# Substitutions in a minibinder against a YCII-related domain-containing protein

Target, a YCII-related domain-containing protein: MKFMTLVKSPEPAPIEGPPQALFDAIMRLGAEAEAAGVLVEQGGLLPTGKGALMMVDPKGNISTIDGPFSETKEVIGGYAIYNVASREDILYWSRRFAQLHVDHWPGFAFTIEIRQMFYQAQGEGK

Starting binder: SELDRQIDEAVARFERVARRFERDARRAKRARLAAGRPHGLSRAERRLERKFMRDVRQIVAEAPPNAFQFLMGNAGRVLNRVIR

A model of the two together, with the target as the first chain:
Amino acid sequence: MKFMTLVKSPEPAPIEGPPQALFDAIMRLGAEAEAAGVLVEQGGLLPTGKGALMMVDPKGNISTIDGPFSETKEVIGGYAIYNVASREDILYWSRRFAQLHVDHWPGFAFTIEIRQMFYQAQGEGK
Amino acid sequence: SELDRQIDEAVARFERVARRFERDARRAKRARLAAGRPHGLSRAERRLERKFMRDVRQIVAEAPPNAFQFLMGNAGRVLNRVIR
């Protein structure tokens, strides 16, 4: 089962950056997920000031607004794709990621959006 | 803007560090495989991983706080592609 996780947090980020202990713990968790064969891909996104929103209204008008996304409470900052045996497995890995922030960066509020991907790229008989 | 410039510098620094790590770690992997050692990381590969982690930590500490997610996520991606 493939899942995409989206790490979403407010912008701007806190003035004080995350503790080094959090960085180290997240990197160790990623290494564990890779060793378990469940981590397909991960990445980090640049701040929304480097991005844009392209919008289509019901009448078919297309408009573009350059970042930063001033009207959005939280923005996607990171992503991962997991290949796991069950929904319980992705909740387990996601809970561990969230707990590291609780342990090392108390008070930092954020969201992990967890979405199953519709199509498995396994192909028939592979 | 000044924030955009600071982000561009962090990205450029990360790219240099990542390219050096990828080159050197792949060379060390090839040497290990040529020596008939297909499993586990060599001491050289472990030292390169530790150096990469140290260099990225320094970039994170010096970059604007809003660069944290992209630095962390891309450091993870580089490690997974190279040390796997």

All structures and binding outcomes described here are computed predictions, not measurements.

## 1. Asparagine 80 to alanine

After substitution of binder asparagine 80 to alanine, the predicted interface is about as stable as that of the starting design, which remains the template. Asn80 rests against target Glu34, whereas alanine hardly reaches it, suggesting that this contact contributes little.

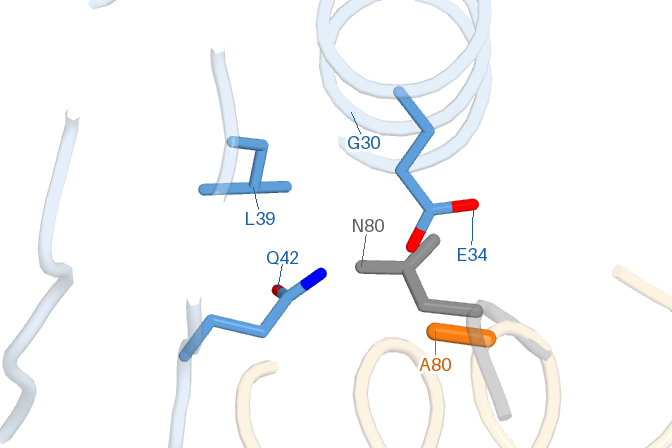
Asparagine 80 (gray) to alanine (orange), with target Gly30, Glu34, Leu39 and Gln42 in blue. Each close-up shows one of several predicted models, with close polar atoms joined by dashes; only those that persist from model to model count as bonds in the text.

## 2. Valine 60 to leucine

The binder is changed from valine 60 to leucine, and predicted binding improves. Both side chains pack from helix 2 against target Phe23, but the longer leucine may fit the aromatic ring more closely. Binder Ala75 and Pro65 gain contact with target Phe23 and Pro14, respectively, while binder Phe70 loses target Gly44. This candidate becomes the template.

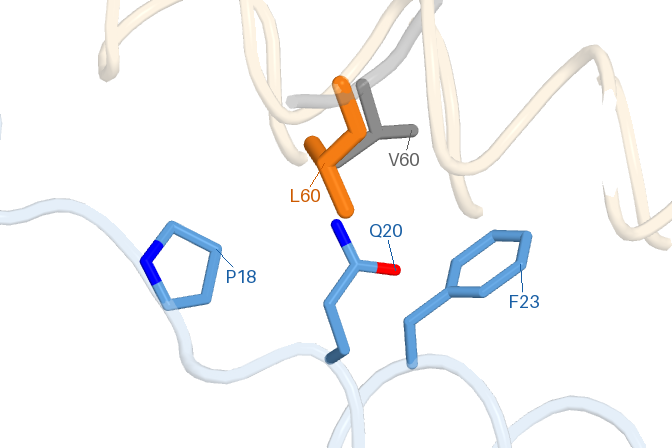
Valine 60 to leucine, with target Pro18, Gln20 and Phe23.

## 3. Proline 65 to leucine

Judged against the template, the proline 65 to leucine candidate has a modelled hold that is neither firmer nor looser. Proline lies against target loop residues Pro14, Ile15 and Gly17; leucine meets Ala13, Gly17, Pro18 and Trp105. The exchange appears even, and the template stands.

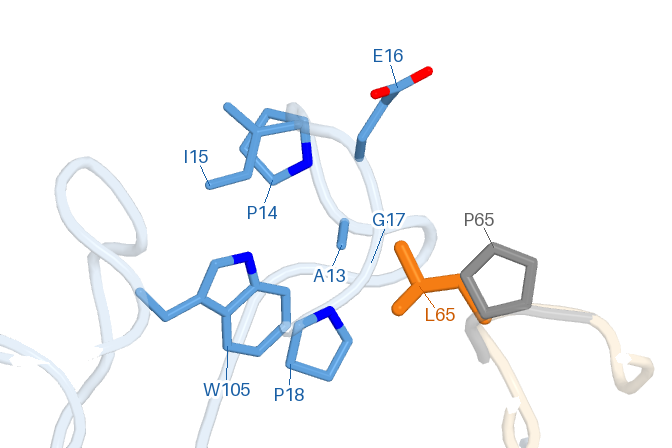
Proline 65 to leucine, with target Ala13 through Pro18 and Trp105.

## 4. Alanine 75 to phenylalanine

Introduced into the binder, alanine 75 to phenylalanine gives a predicted affinity that is severely compromised. Alanine contacts target Phe23, and phenylalanine also reaches Met27. Although the chemistry suits these hydrophobic partners, the ring probably needs more room than is available. Ala75 stays.

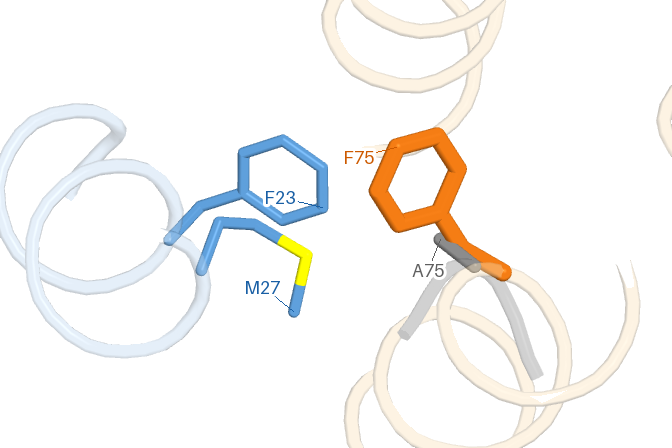
Alanine 75 to phenylalanine, with target Phe23 and Met27.

## 5. Arginine 77 to isoleucine

With arginine 77 to isoleucine, the binder is expected to bind less avidly. Arginine lies along target Gln42 and hydrogen-bonds to its backbone and to Tyr79. Isoleucine cannot form these bonds and only grazes Gln42 and Gly43, which may explain the decline. Binder Val11 also loses target Leu46. Arg77 is retained.

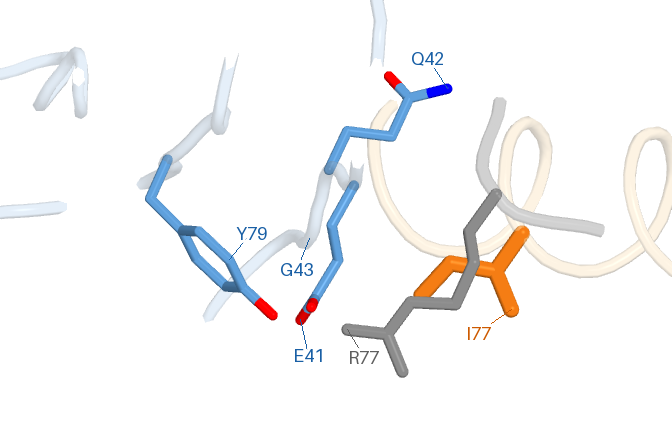
Arginine 77 to isoleucine, with target Glu41, Gln42, Gly43 and Tyr79.

## 6. Phenylalanine 70 to lysine

The interface after substitution of phenylalanine 70 to lysine is predicted to be far less stable. Phe70 packs against target Leu46, while the lysine candidate cannot be placed reliably on the target. A charged side chain presumably suits this hydrophobic site poorly. Phe70 is kept.

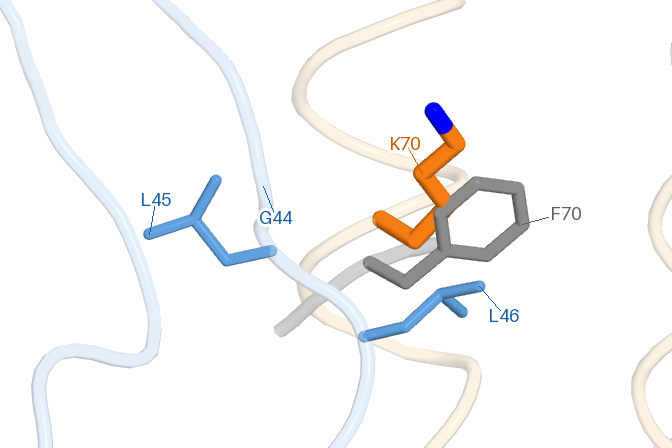
Phenylalanine 70 to lysine, with target Gly44, Leu45 and Leu46.

## 7. Glycine 73 to lysine

The binder is changed from glycine 73 to lysine, and computed binding declines. Glycine only skims the target strand from Gln42 to Gly44. Lysine presses against that stretch and Gly78, and binder Pro65 gains target Glu16. The added side chain may obstruct the close approach of binder helix 3. The template is unchanged.

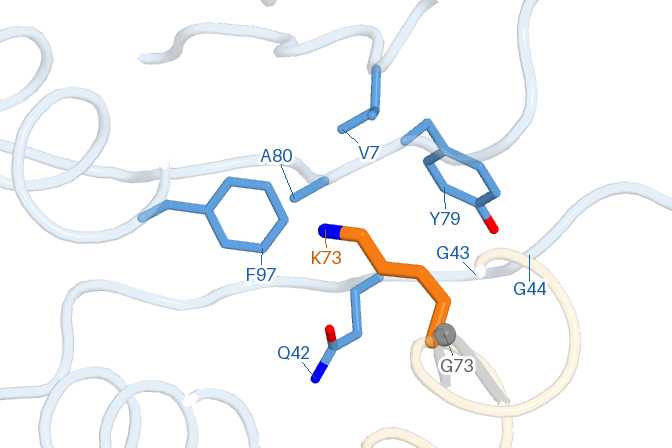
Glycine 73 to lysine, with target residues including Gln42, Gly43, Gly44 and Tyr79.

## 8. Alanine 75 to leucine

Relative to the template, the alanine 75 to leucine candidate has a much looser predicted hold. Like phenylalanine, leucine extends the contact with target Phe23 to Met27, and here binder Met53 loses its packing against Phe23. Both results point to a space too tight for a large side chain, and alanine remains.

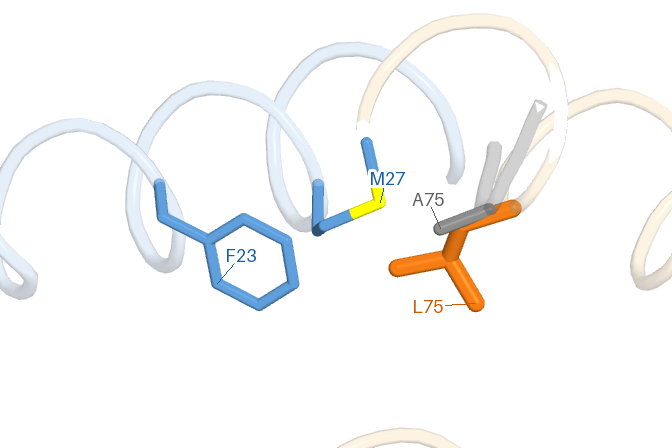
Alanine 75 to leucine, with target Phe23 and Met27.

## 9. Proline 65 to lysine

Substitution of proline 65 to lysine leaves the computed affinity essentially conserved. Contacts shift along the target loop from Pro14, Ile15 and Gly17 to Ile15, Glu16 and Gly17. Reaching the acidic Glu16 brings no evident advantage, and lysine is not carried forward.

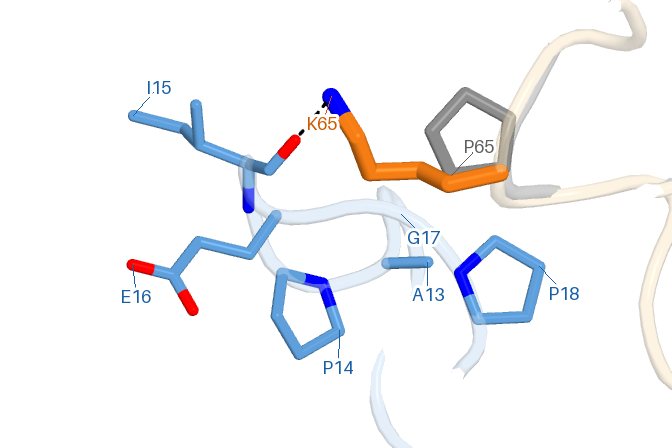
Proline 65 to lysine, with target Ala13 through Pro18.

## 10. Isoleucine 7 to arginine

With isoleucine 7 to arginine, the binder is predicted to bind far less avidly. Ile7, in helix 1, packs against target Pro47 and Lys50. Arginine keeps the Pro47 contact but brings its positive charge close to Lys50, so repulsion is a likely cause. Contacts also shift at binder Leu60, Pro65 and Asn74. Ile7 stays.

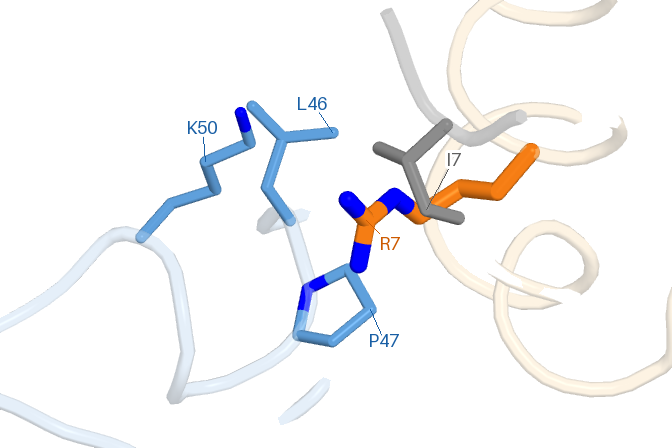
Isoleucine 7 to arginine, with target Leu46, Pro47 and Lys50.

## 11. Asparagine 66 to alanine

After substitution of asparagine 66 to alanine, the modelled interface is more stable. Both residues touch target Pro47, so the contacts do not explain the gain. Alanine may better suit the nonpolar proline ring, or stabilize binder helix 3. This candidate, carrying Leu60 and Ala66, becomes the template.

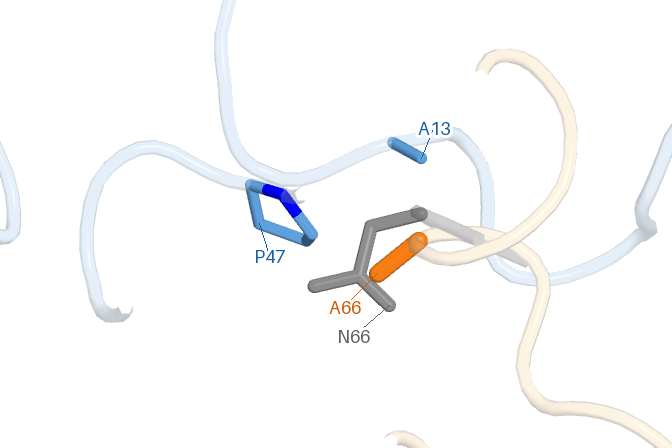
Asparagine 66 to alanine, with target Ala13 and Pro47.

## 12. Proline 65 to valine

The binder is changed from proline 65 to valine, with no appreciable change in predicted binding. Valine keeps target Gly17 and trades Pro14 and Ile15 for Ala13 and Trp105. As with leucine and lysine, the target loop seems to accept a different partner without preferring it. The template keeps proline.

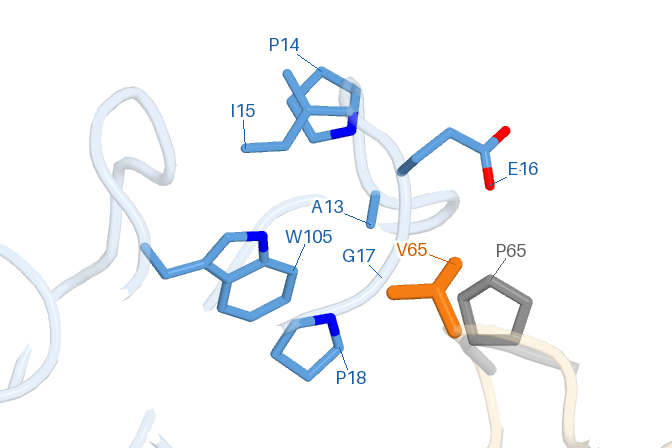
Proline 65 to valine, with target Ala13 through Pro18 and Trp105.

## 13. Glycine 73 to asparagine

Compared with the template, the glycine 73 to asparagine candidate holds the target far more loosely in the prediction. Asparagine packs against target Gly43 and Gly44, which glycine only brushes, and binder Pro65 loses target Ile15. Crowding at the strand is again plausible. Gly73 is retained.

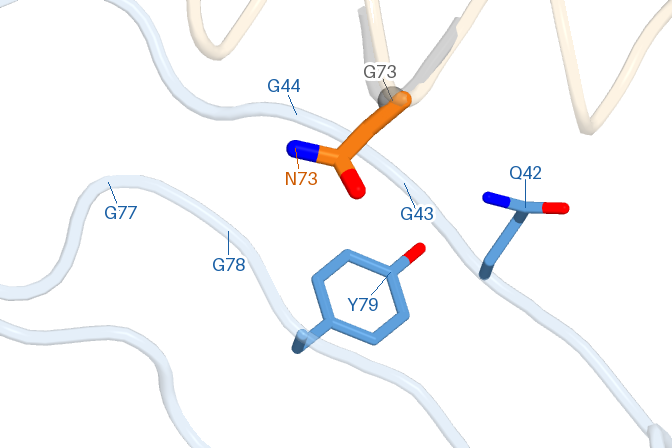
Glycine 73 to asparagine, with target Gln42 through Gly44 and Gly77 through Tyr79.

## 14. Glutamine 69 to serine

Introduced into the binder, glutamine 69 to serine roughly conserves predicted affinity. Either residue contacts target Gly77, suggesting that the length of glutamine is unnecessary here. The template stands.

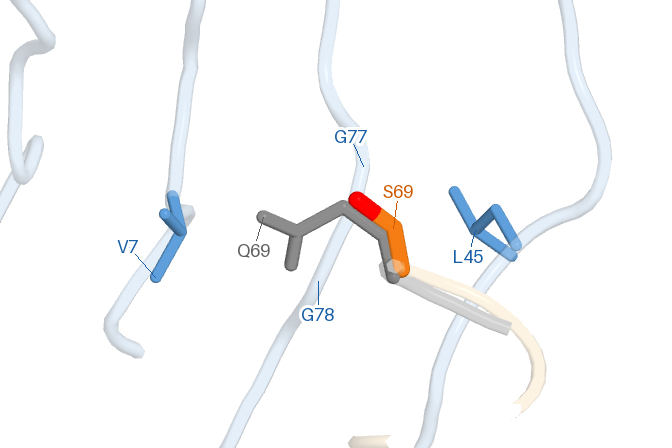
Glutamine 69 to serine, with target Val7, Leu45, Gly77 and Gly78.

## 15. Asparagine 74 to aspartate

With asparagine 74 to aspartate, the binder is expected to bind less avidly. Both residues hydrogen-bond to the backbone of target Gly44, so that contact does not account for the difference. Holding a negative charge against the strand, away from water, may be costly. Asn74 is kept.

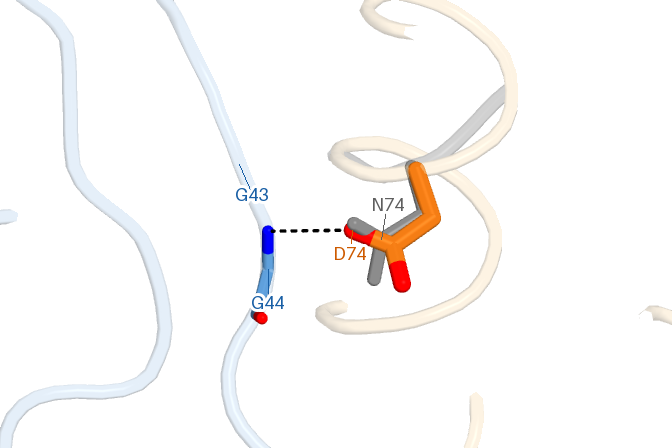
Asparagine 74 to aspartate, with target Gly43 and Gly44.

## 16. Glycine 73 to threonine

The interface after substitution of glycine 73 to threonine is computed to be much less stable. Threonine bears on target Gln42 through Gly44, where glycine makes only slight contact, and binder Asn74 loses its hydrogen bond to Gly44. Every replacement tried here appears to crowd the strand, with flexible lysine perhaps adapting more easily. Glycine remains.

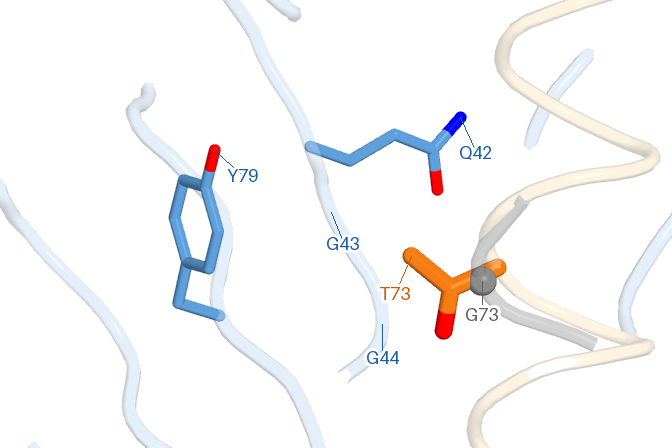
Glycine 73 to threonine, with target Gln42, Gly43, Gly44 and Tyr79.

## 17. Phenylalanine 68 to alanine

The binder is changed from phenylalanine 68 to alanine, and modelled binding improves. Alanine preserves the contact with target Pro18, so the ring appears dispensable. Binder Arg84 gains a salt bridge with target Glu34, possibly because helix 3 settles differently without the bulk. This candidate becomes the template.

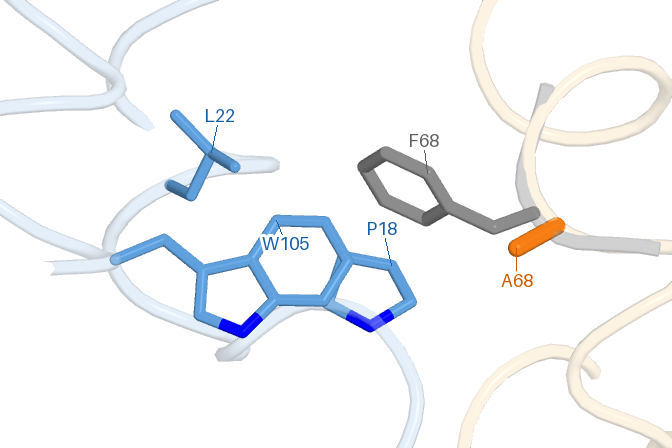
Phenylalanine 68 to alanine, with target Pro18, Leu22 and Trp105.

## 18. Asparagine 74 to threonine

Judged against the template, the asparagine 74 to threonine candidate has a far looser predicted hold. Threonine scarcely meets target Gly43 and Gly44 and lacks asparagine's hydrogen bond to Gly44. The backbone hydrogen bond between binder Phe70 and target Leu45 also disappears, among other contact changes. These losses may explain a larger penalty than that of aspartate, which keeps the Gly44 bond. Asn74 stays.

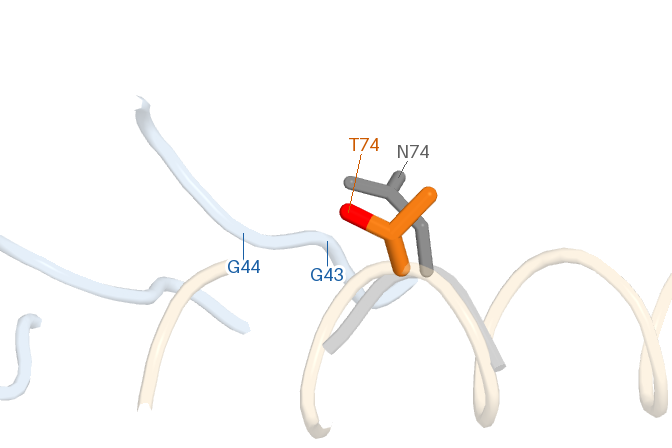
Asparagine 74 to threonine, with target Gly43 and Gly44.

## Final design and target preferences

Candidate 17 ranks highest, combining valine 60 to leucine, asparagine 66 to alanine and phenylalanine 68 to alanine. It is predicted to bind far better than the starting design, with a confidently modelled interface.

Final binder: SELDRQIDEAVARFERVARRFERDARRAKRARLAAGRPHGLSRAERRLERKFMRDVRQILAEAPPAAAQFLMGNAGRVLNRVIR

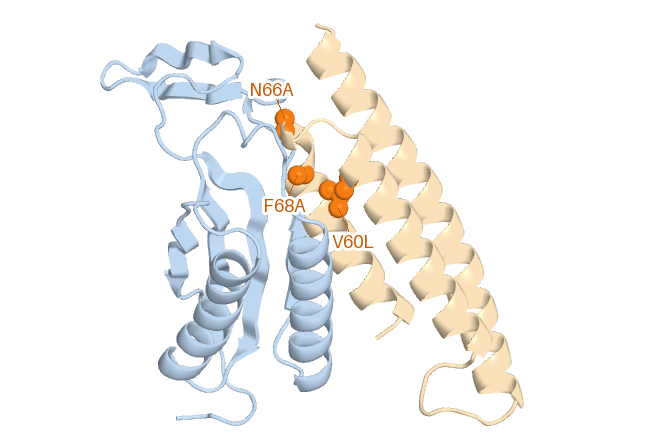
The final complex, with the target pale blue, the binder pale orange and side chains that differ from the start as orange spheres.

The predictions favor hydrophobic packing in two regions. Binder Met53, Val56, Leu60, Met72 and Ala75 surround target Phe23, with leucine preferred to valine at position 60 and alanine strongly preferred to bulky residues at 75. Binder Ile7, Val11, Ala66 and Phe70 cover the region around target Leu46, Pro47 and Lys50, where a positive charge at binder position 7 or 70 is strongly disfavored.

Along the target strand from Glu41 to Gly44, the models favor a binder with glycine at 73, a neutral, hydrogen-bonding asparagine at 74, and arginine rather than isoleucine at 77. Salt bridges join binder Asp8, Arg57, Arg77 and Arg84 to target Lys50, Asp24, Glu41 and Glu34, respectively, although no candidate isolates their contributions.

Alanine is favored over the starting residues at binder positions 66 and 68, while 65, 69 and 80 tolerate the substitutions tried. Overall, the predictions favor a helix 3 that can lie close to the target, and disfavor added bulk at 73 or 75 even when it creates new contacts.